# Mutating an antibody Fv against a Bacteroides DUF4248 protein

The target is a DUF4248 domain-containing protein from Bacteroides.

Target sequence: MITTTEEPAFLIRSYGKGELAALYLPHLHPRSALASFNDWIGRFPGLGTALQQAGLAANARRYTPAQVKLIVGALGEP

Starting Fv, heavy chain (HC) and light chain (LC), each numbered sequentially: VH: QVQLVQSGAEVKKPGASVKVSCKASGYDFDDDYFHWVRQAPGQGLEWMGEIFFEDGTTNYNEKFKSRVTMTRDTSTSTVYMELSSLRSEDTAVYYCARDPLTTNSVLWGQGTTVTVSS VL: DIQMTQSPSSLSASVGDRVTITCRASQGIDSFLAWYQQKPGKAPKLLIYSASSLETGVPSRFSGSGSGTDFTFTISSLQPEDIATYYCQQFYGIVLTFGQGTKLEIK

Modelled complex:
């Protein structure tokens, strides 16, 4: 029997904000990663508006799959 | 109202293990990190490690990595810290703390006194 | 690991005094530093997050500043209830570390 090992592919699904940020910035503590990730999203043209239109509340703790898709489309996969 | 309630005081002999629990109430904690911090008598705070509640991923302080195990039980909203091969210098108060990441509100348990004596 | 060096180790001051505590990181940590207050027999309480952000319900006499490696915590007018030990804590790296603490007493 031949066993292959593959690294997990990034999946479009719901993520906690810190959970997703840590995938993009794995060398930082998740709290610091989230702070930096919020800055990236804020600086990317049109992304904040697109997220709001997709239902992201200012105090949300998670992204929906649709919102994750928008982020990945703008920033690339982690 | 969110609360963290830790298990009661423990007295242990050198070489034994201790498992401290920290039960969270009130919220869905899937996206929270839970930290364990200890404080020996008259000493400062020492971070031992953390666990991500959703998937159980841990990060440990290297000082403790060979002796500490952190776990969680999603059905009871409880996190655990187990410290093995206890020494007298492990005598301390052990705190759990909840870190939601998306707010500044870090919540602390009441602390659990562990005494290691022959 | 990122070492946090806190100064002074202890401090005695009078009610109404301005109190300053410093914390130095062994490497740059941007603004990813917190200040905690701990009273005897109690769990630590977060006062200041991200170097300068005051936690909800914390009196305005408490403040923090700094970035990079050098951070300052200030009590503008010391009150009797501020007797405690104060800790800085970095959350930049995967491994979190505290300063050794500053014990604050009233003269």
């Amino acid at each position: 029997m031949i066993t292959t090992t593959e690294e997990p592919a990034f999946l479009i699904r719901s993520y906690g904000k810190g959970e997703l940020a840590a995938l993009y910035l794995p060398h930082l503590h998740p709290r610091s990663a989230l702070a930096s990730f919020n800055d990236w999203i804020g600086r990317f043209p049109g992304l904040g508006t697109a997220l709001q239109q997709a239902g992201l509340a200012a105090n949300a703790r998670r992204y929906t799959p649709a919102q994750v898709k928008l982020i990945v489309g703008a920033l690339g996969e982690p | 109202q969110v609360q963290l309630v830790q298990s009661g005081a423990e007295v242990k002999k050198p070489g034994a293990s201790v498992k401290v629990s920290c039960k969270a109430s009130g919220y869905d904690f899937d996206d929270d990190y839970f930290h364990w911090v200890r404080q020996a008598p008259g000493q400062g705070l020492e971070w031992m490690g953390e666990i991500f509640f959703e998937d159980g991923t841990t990060n440990y302080n290297e000082k403790f990595k060979s002796r500490v195990t952190m776990t969680r039980d999603t059905s009871t909203s409880t996190v655990y810290m187990e410290l093995s091969s206890l020494r007298s210098e492990d005598t301390a108060v052990y705190y759990c703390a909840r870190d939601p990441l998306t707010t500044n509100s870090v919540l602390w348990g009441q602390g659990t006194t562990v005494t290691v004596s022959s | 690991d990122i070492q946090m060096t806190q100064s002074p180790s202890s401090l005695s001051a009078s009610v109404g005094d301005r109190v300053t505590i410093t914390c130095r990181a062994s490497q740059g940590i941007d603004s990813f530093l917190a200040w905690y207050q701990q009273k005897p027999g109690k769990a630590p309480k977060l006062l200041i997050y991200s170097a300068s952000s005051l936690e909800t319900g914390v009196p305005s006499r408490f403040s923090g500043s700094g970035s990079g490696t050098d951070f300052t915590f200030t009590i503008s007018s010391l009150q009797p209830e501020d007797i405690a030990t104060y800790y800085c804590q970095q959350f930049y790296g995967i491994v979190l570390t505290f300063g050794q603490g500053t014990k604050l007493e009233i003269k």

Every structure and outcome here is a prediction, and none comes from a binding measurement.

## Mutant 1

HC D30V/LC G93S is superior to the starting design by the score. In CDR-H1, D30 has no stable contact, whereas valine rests against target R61 and R62 and hydrogen-bonds to R61 through the backbone. Neighbouring HC D31 gains contact with target G16 and hydrogen bonds to the K17 and G18 backbone. LC S93 only grazes the target, so a better-seated CDR-H1 is the likelier explanation. Both mutations carry forward.

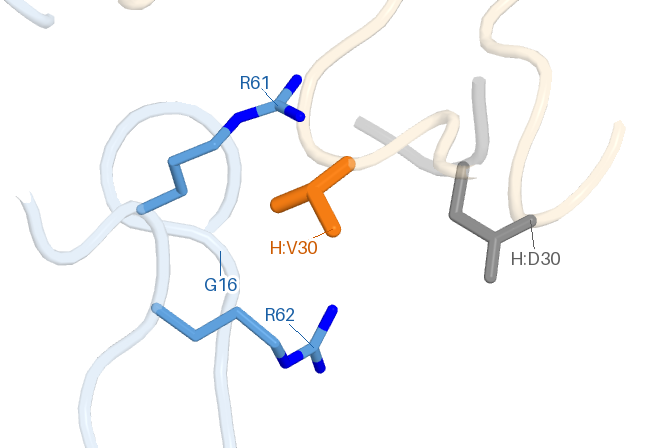
HC D30V near target G16, R61 and R62, with the old binder overlaid on the new pose (old side chain gray, new orange, target blue). Each close-up shows one of several predicted models, with close polar atoms joined by dashes; the description keeps to bonds found in a majority of the models.

## Mutant 2

HC D31S/F52R is less likely to bind, by the model, than the best design so far. The aspartate accepts hydrogen bonds from the backbone of target K17, G18 and E19, at the start of a helix, where exposed NH groups suit a carboxylate. Serine loses them all. The new CDR-H2 arginine forms a salt bridge with target E19 but also approaches the positive R62.

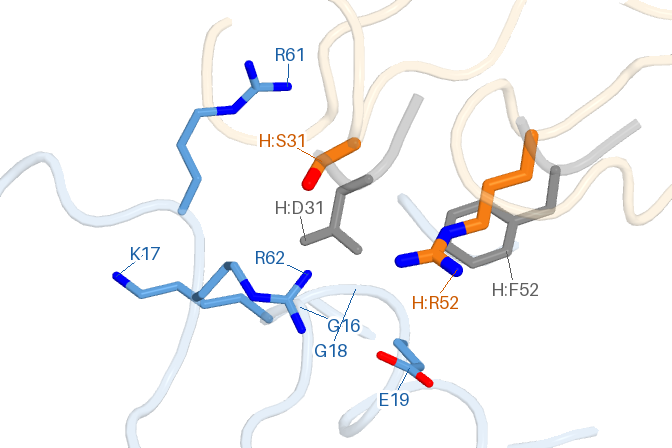
HC D31S/F52R with target G16 to E19, R61 and R62.

## Mutant 3

LC I94W/L96Y is predicted to be very harmful. In CDR-L3, tryptophan extends isoleucine's contact with target L28 to H29 and P30, while tyrosine adds a hydrogen bond to H29. These gains don't explain the drop, though two larger rings may crowd this loop.

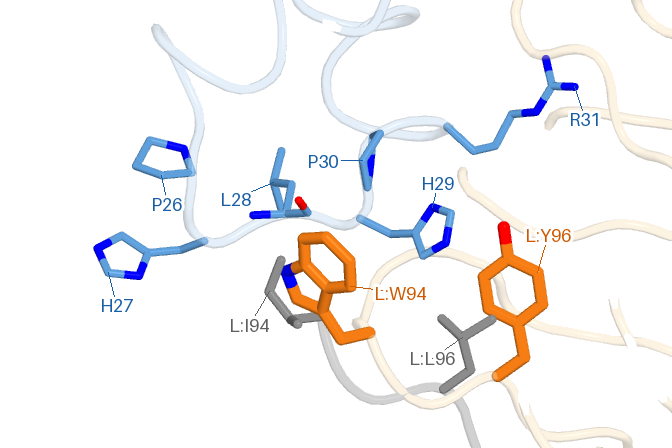
LC I94W/L96Y beside target P26 to R31.

## Mutant 4

HC D31H/LC S93T is far inferior by the score. The model cannot place this mutant reliably, so its contacts are unknown. Since LC S93 only skims the target, I suspect the loss of the HC D31 carboxylate.

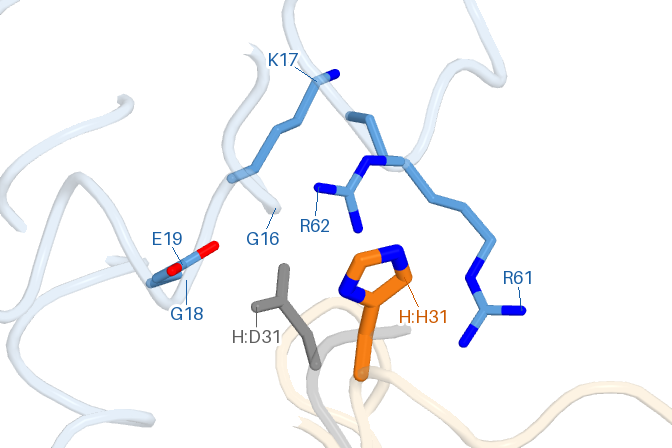
HC D31H overlaid on the earlier pose, near target G16 to E19, R61 and R62.

## Mutant 5

With HC D28R/LC F91S, binding is much less likely, by the model. Arginine removes the HC D28 salt bridge to target R61. Serine keeps the backbone hydrogen bond to target S32 but loses phenylalanine's packing against R31. HC D31 also trades its K17 and G18 hydrogen bonds for a salt bridge with R61, so several losses may contribute.

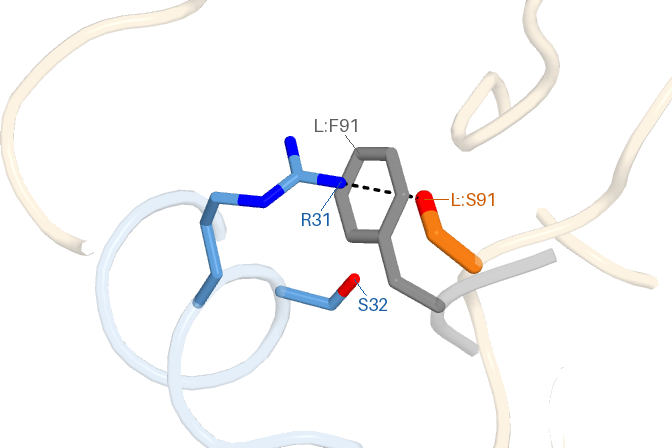
LC F91S with target R31 and S32.

## Mutant 6

The prediction for HC D31Q/LC Y92E is that it is harmful. Glutamine, longer and neutral, leaves the target's helix start for R61. The LC glutamate preserves tyrosine's contact with target L28 and its backbone hydrogen bond with H29, which points suspicion toward HC position 31.

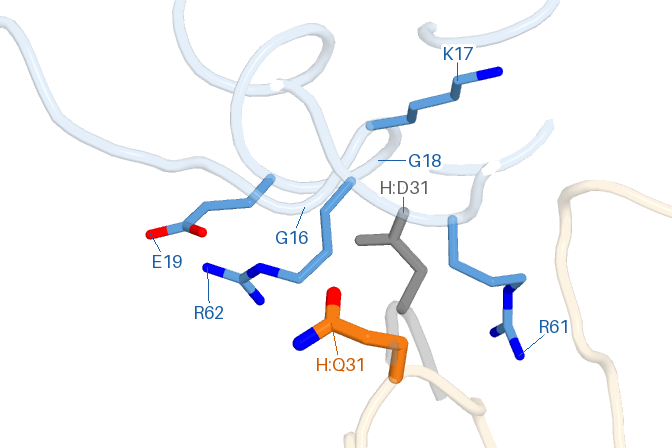
HC D31Q with target G16 to E19, R61 and R62.

## Mutant 7

HC D31S/Y33F comes out far inferior by the score. Phenylalanine keeps tyrosine's packing on target P30 and adds H29, but the serine holds no lasting contact. HC V30 and T102 also stop packing against target R61. Losing the aspartate may again be loosening the heavy chain.

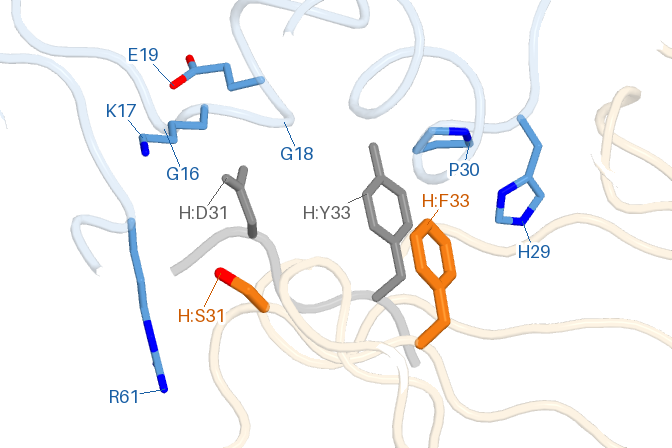
HC D31S/Y33F with target G16 to E19, H29, P30 and R61.

## Mutant 8

HC D31S/LC I94S is much less likely to bind, by the model. The HC serine finds a hydrogen bond to target R62 but gives up G16 to E19. The LC serine is apparently too short to reproduce isoleucine's packing on target L28, so both chains lose a foothold.

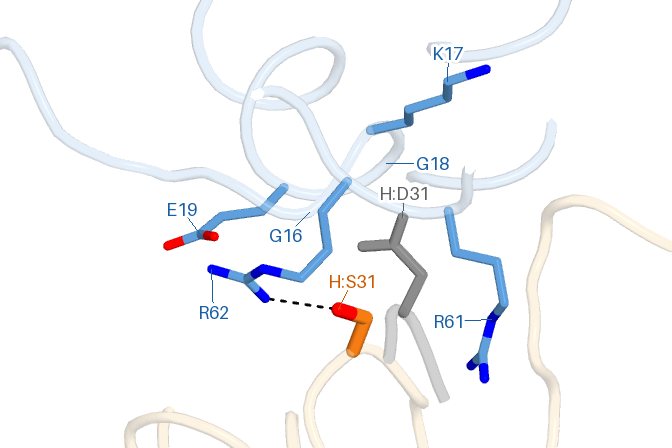
HC D31S with target G16 to E19, R61 and R62.

## Mutant 9

HC F52K/LC F91V is predicted to be helpful. Valine retains the packing on target R31 and the backbone hydrogen bond to S32, and adds contact with H29, suggesting that a compact hydrophobe is enough here. Lysine, replacing a phenylalanine with no stable contact, only brushes target E19, but HC E54 no longer sits near that like charge. HC D32 and P100 also gain bonds to target R61. Credit can't be divided, and the pair becomes the best design so far.

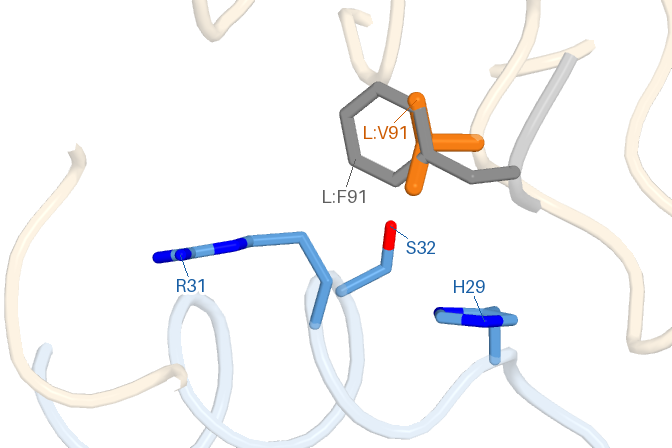
LC F91V with target H29, R31 and S32.

## Mutant 10

By the score, LC F32W/V91K is inferior to that design. The CDR-L1 tryptophan keeps contact with target S32 and reaches A35. Lysine, however, loses valine's packing on target H29 and R31. A positive charge is plausibly a poor substitute for a hydrophobe beside that arginine.

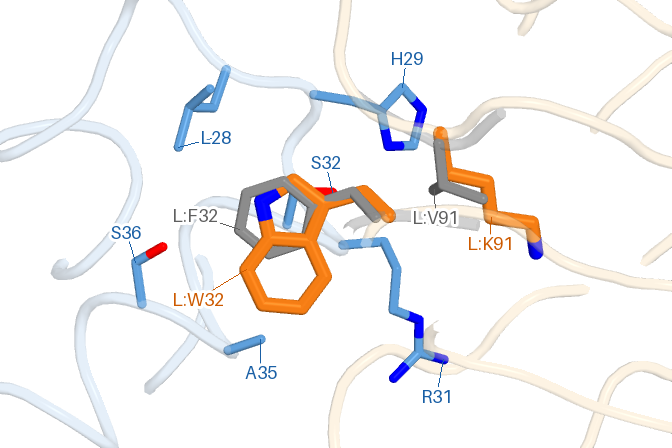
LC F32W/V91K with target L28, H29, R31, S32, A35 and S36.

## Mutant 11

HC F29L/E50N makes binding less likely, by the model. Both residues at HC position 29 only graze target R61. The clearer change is in CDR-H2, where glutamate hydrogen-bonds to target H29 and the shorter, neutral asparagine hardly reaches it.

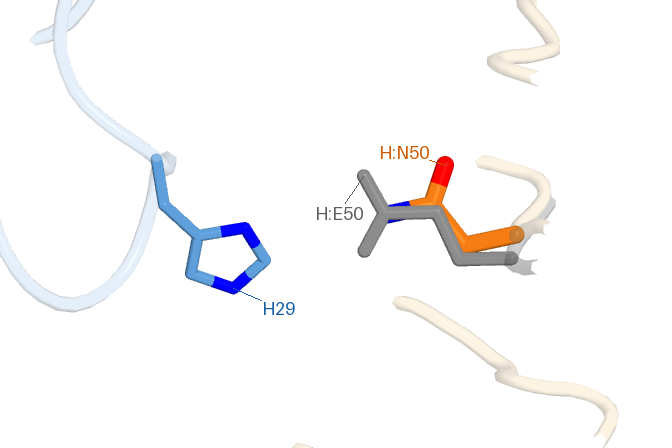
HC E50N beside target H29.

## Mutant 12

HC F29V/LC F32A is predicted to be strongly harmful. Alanine gives up most of the ring's contact with target S32. HC F29 has little target contact to lose, yet neighbouring D28 and V30 both lose their backbone hydrogen bonds to target R61. Its ring may support CDR-H1 from within.

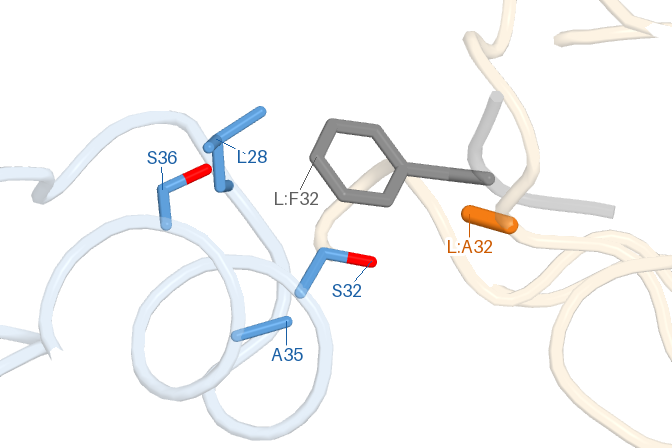
LC F32A with target L28, S32, A35 and S36.

## Mutant 13

HC V30G/LC S93Q is inferior by the score. Glycine loses valine's packing on target R62 and backbone hydrogen bond to R61, while glutamine stays as peripheral as serine. Glycine's flexibility could be unsettling CDR-H1.

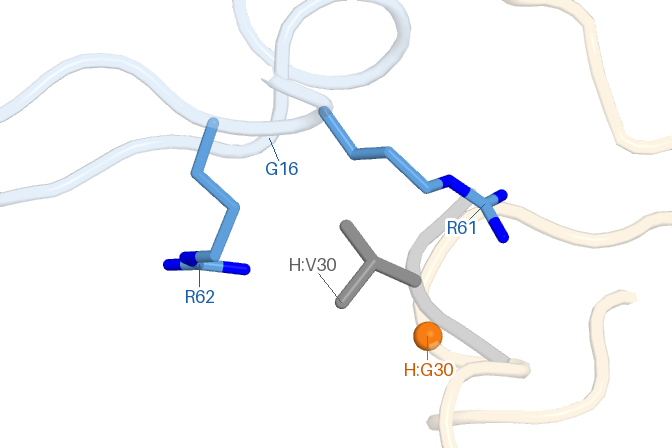
HC V30G with target G16, R61 and R62.

## Mutant 14

HC N104W/LC L96T is less likely to bind, by the model. In CDR-H3, tryptophan drops asparagine's hydrogen bond to target R31. Threonine still touches target H29, as leucine does, but the HC E50 hydrogen bond to H29 disappears. Either polar loss could matter.

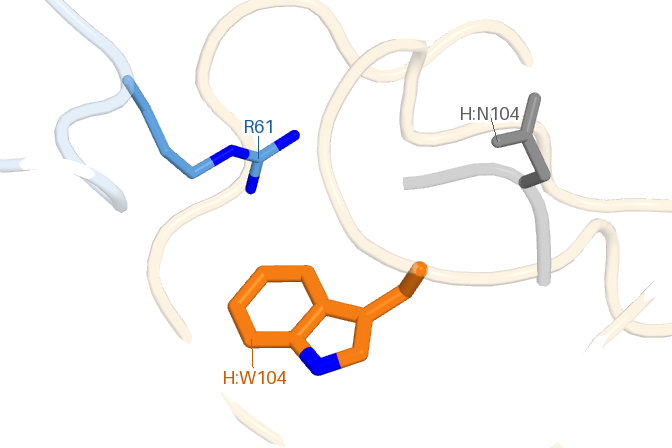
HC N104W and target R61, with the old binder overlaid on the new pose.

## Mutant 15

HC T103K/LC F32K is predicted to be harmless, leaving things about level. HC position 103 bonds to target R31 through the backbone, which the swap preserves. The LC lysine keeps contact with target S32 and adds a hydrogen bond to S36, so an aromatic seems unnecessary there. Neither mutation is kept.

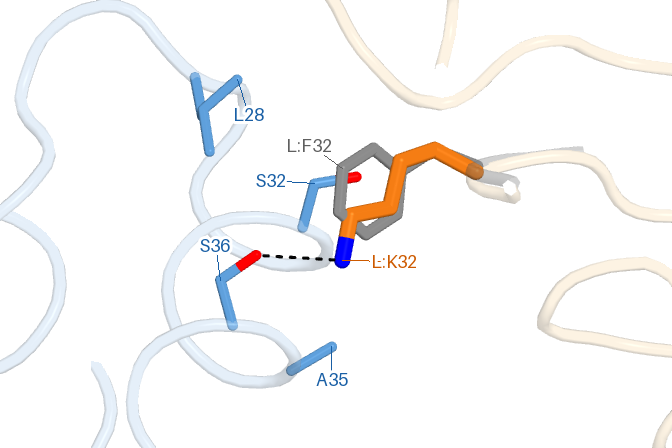
LC F32K with target L28, S32, A35 and S36.

## Mutant 16

HC V106L/LC I94H is superior by the score. Isoleucine by now only skims target P26 to P30, whereas histidine packs against L28 and hydrogen-bonds to the backbone of P26 and L28. A modest polar ring appears to suit this loop. HC L106 comes just within reach of target R31, so histidine is the likelier contributor, though it isn't tested alone. Both join the best design so far.

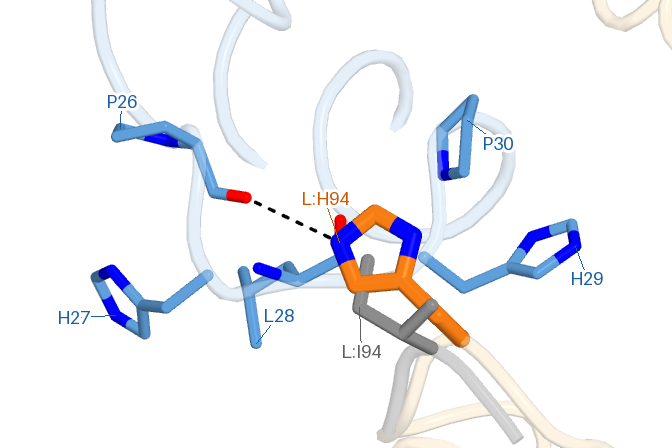
LC I94H along target P26 to P30.

## Mutant 17

For HC E50M/P100L, the model makes binding far less likely. Methionine packs on target H29 and P30 but cannot replace glutamate's hydrogen bond. Leucine loses proline's backbone hydrogen bond to target R61, perhaps because the proline ring holds CDR-H3 in shape.

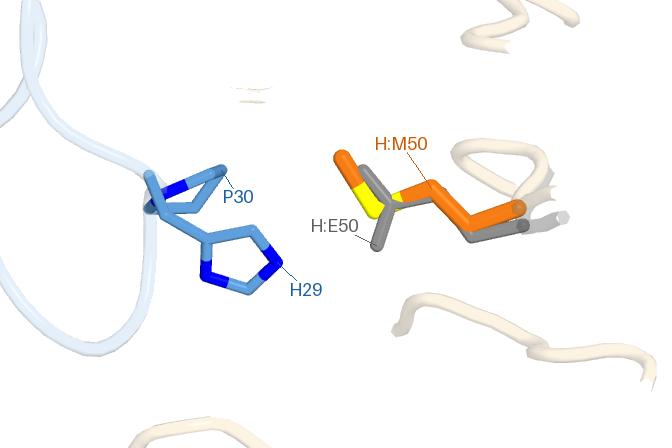
HC E50M with target H29 and P30.

## Mutant 18

HC V30A/LC F32T is about equal by the score and isn't kept. Alanine loses valine's contacts with target R61 and R62, and threonine keeps S32 but loses L28. HC D31 exchanges its hydrogen bonds to target K17 and G18 for a salt bridge with R62. That may compensate, and it suggests the aspartate has more than one useful arrangement.

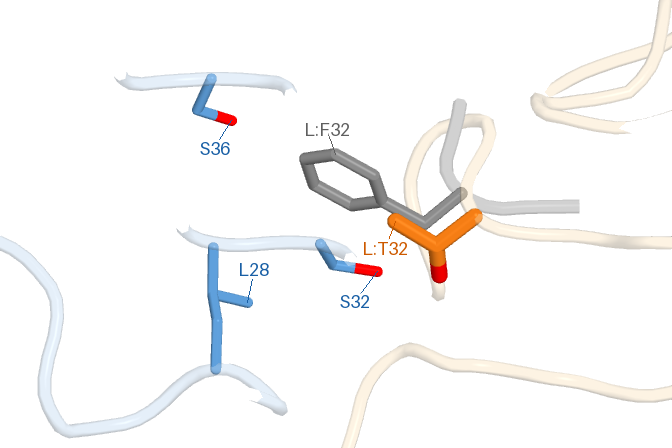
LC F32T with target L28, S32 and S36.

## What the target wants

The overall best is mutant 16, which carries HC D30V/F52K/V106L and LC F91V/G93S/I94H and is far superior to the start by the score.

Final sequence: VH: QVQLVQSGAEVKKPGASVKVSCKASGYDFVDDYFHWVRQAPGQGLEWMGEIKFEDGTTNYNEKFKSRVTMTRDTSTSTVYMELSSLRSEDTAVYYCARDPLTTNSLLWGQGTTVTVSS VL: DIQMTQSPSSLSASVGDRVTITCRASQGIDSFLAWYQQKPGKAPKLLIYSASSLETGVPSRFSGSGSGTDFTFTISSLQPEDIATYYCQQVYSHVLTFGQGTKLEIK

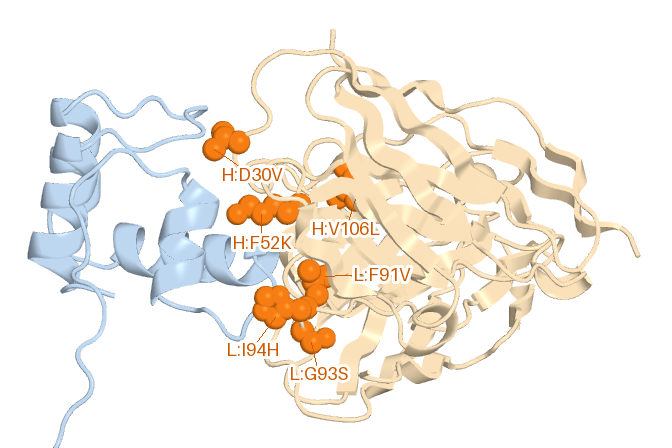
The final complex, with the target pale blue, the binder pale orange and the mutated side chains as orange spheres.

Mutations come in pairs throughout, so individual preferences are inferences. The predictions most consistently favor aspartate at HC 31, which in the final design caps the target helix at K17 to E19. Every mutant replacing it falls behind. Nearby, target R61 takes a salt bridge from HC D32 and backbone hydrogen bonds from HC D28, V30 and P100. HC F29 and P100 look worth keeping for loop shape, and HC 30 accepts valine or alanine.

Along target P26 to S32, the predictions favor packing combined with well-placed polar groups. HC E50 hydrogen-bonds to H29, HC D99 pairs with R31, and HC Y33 and L101 cover P30. The light chain supplies a compact hydrophobe at 91, tyrosine at 92, histidine at 94 and leucine at 96. LC 32 is more permissive, accepting phenylalanine, lysine or threonine.

The model argues against removing the HC D31 or E50 carboxylates, putting glycine at HC 30, placing serine or lysine at LC 91, or filling LC 94 and 96 with large aromatics together.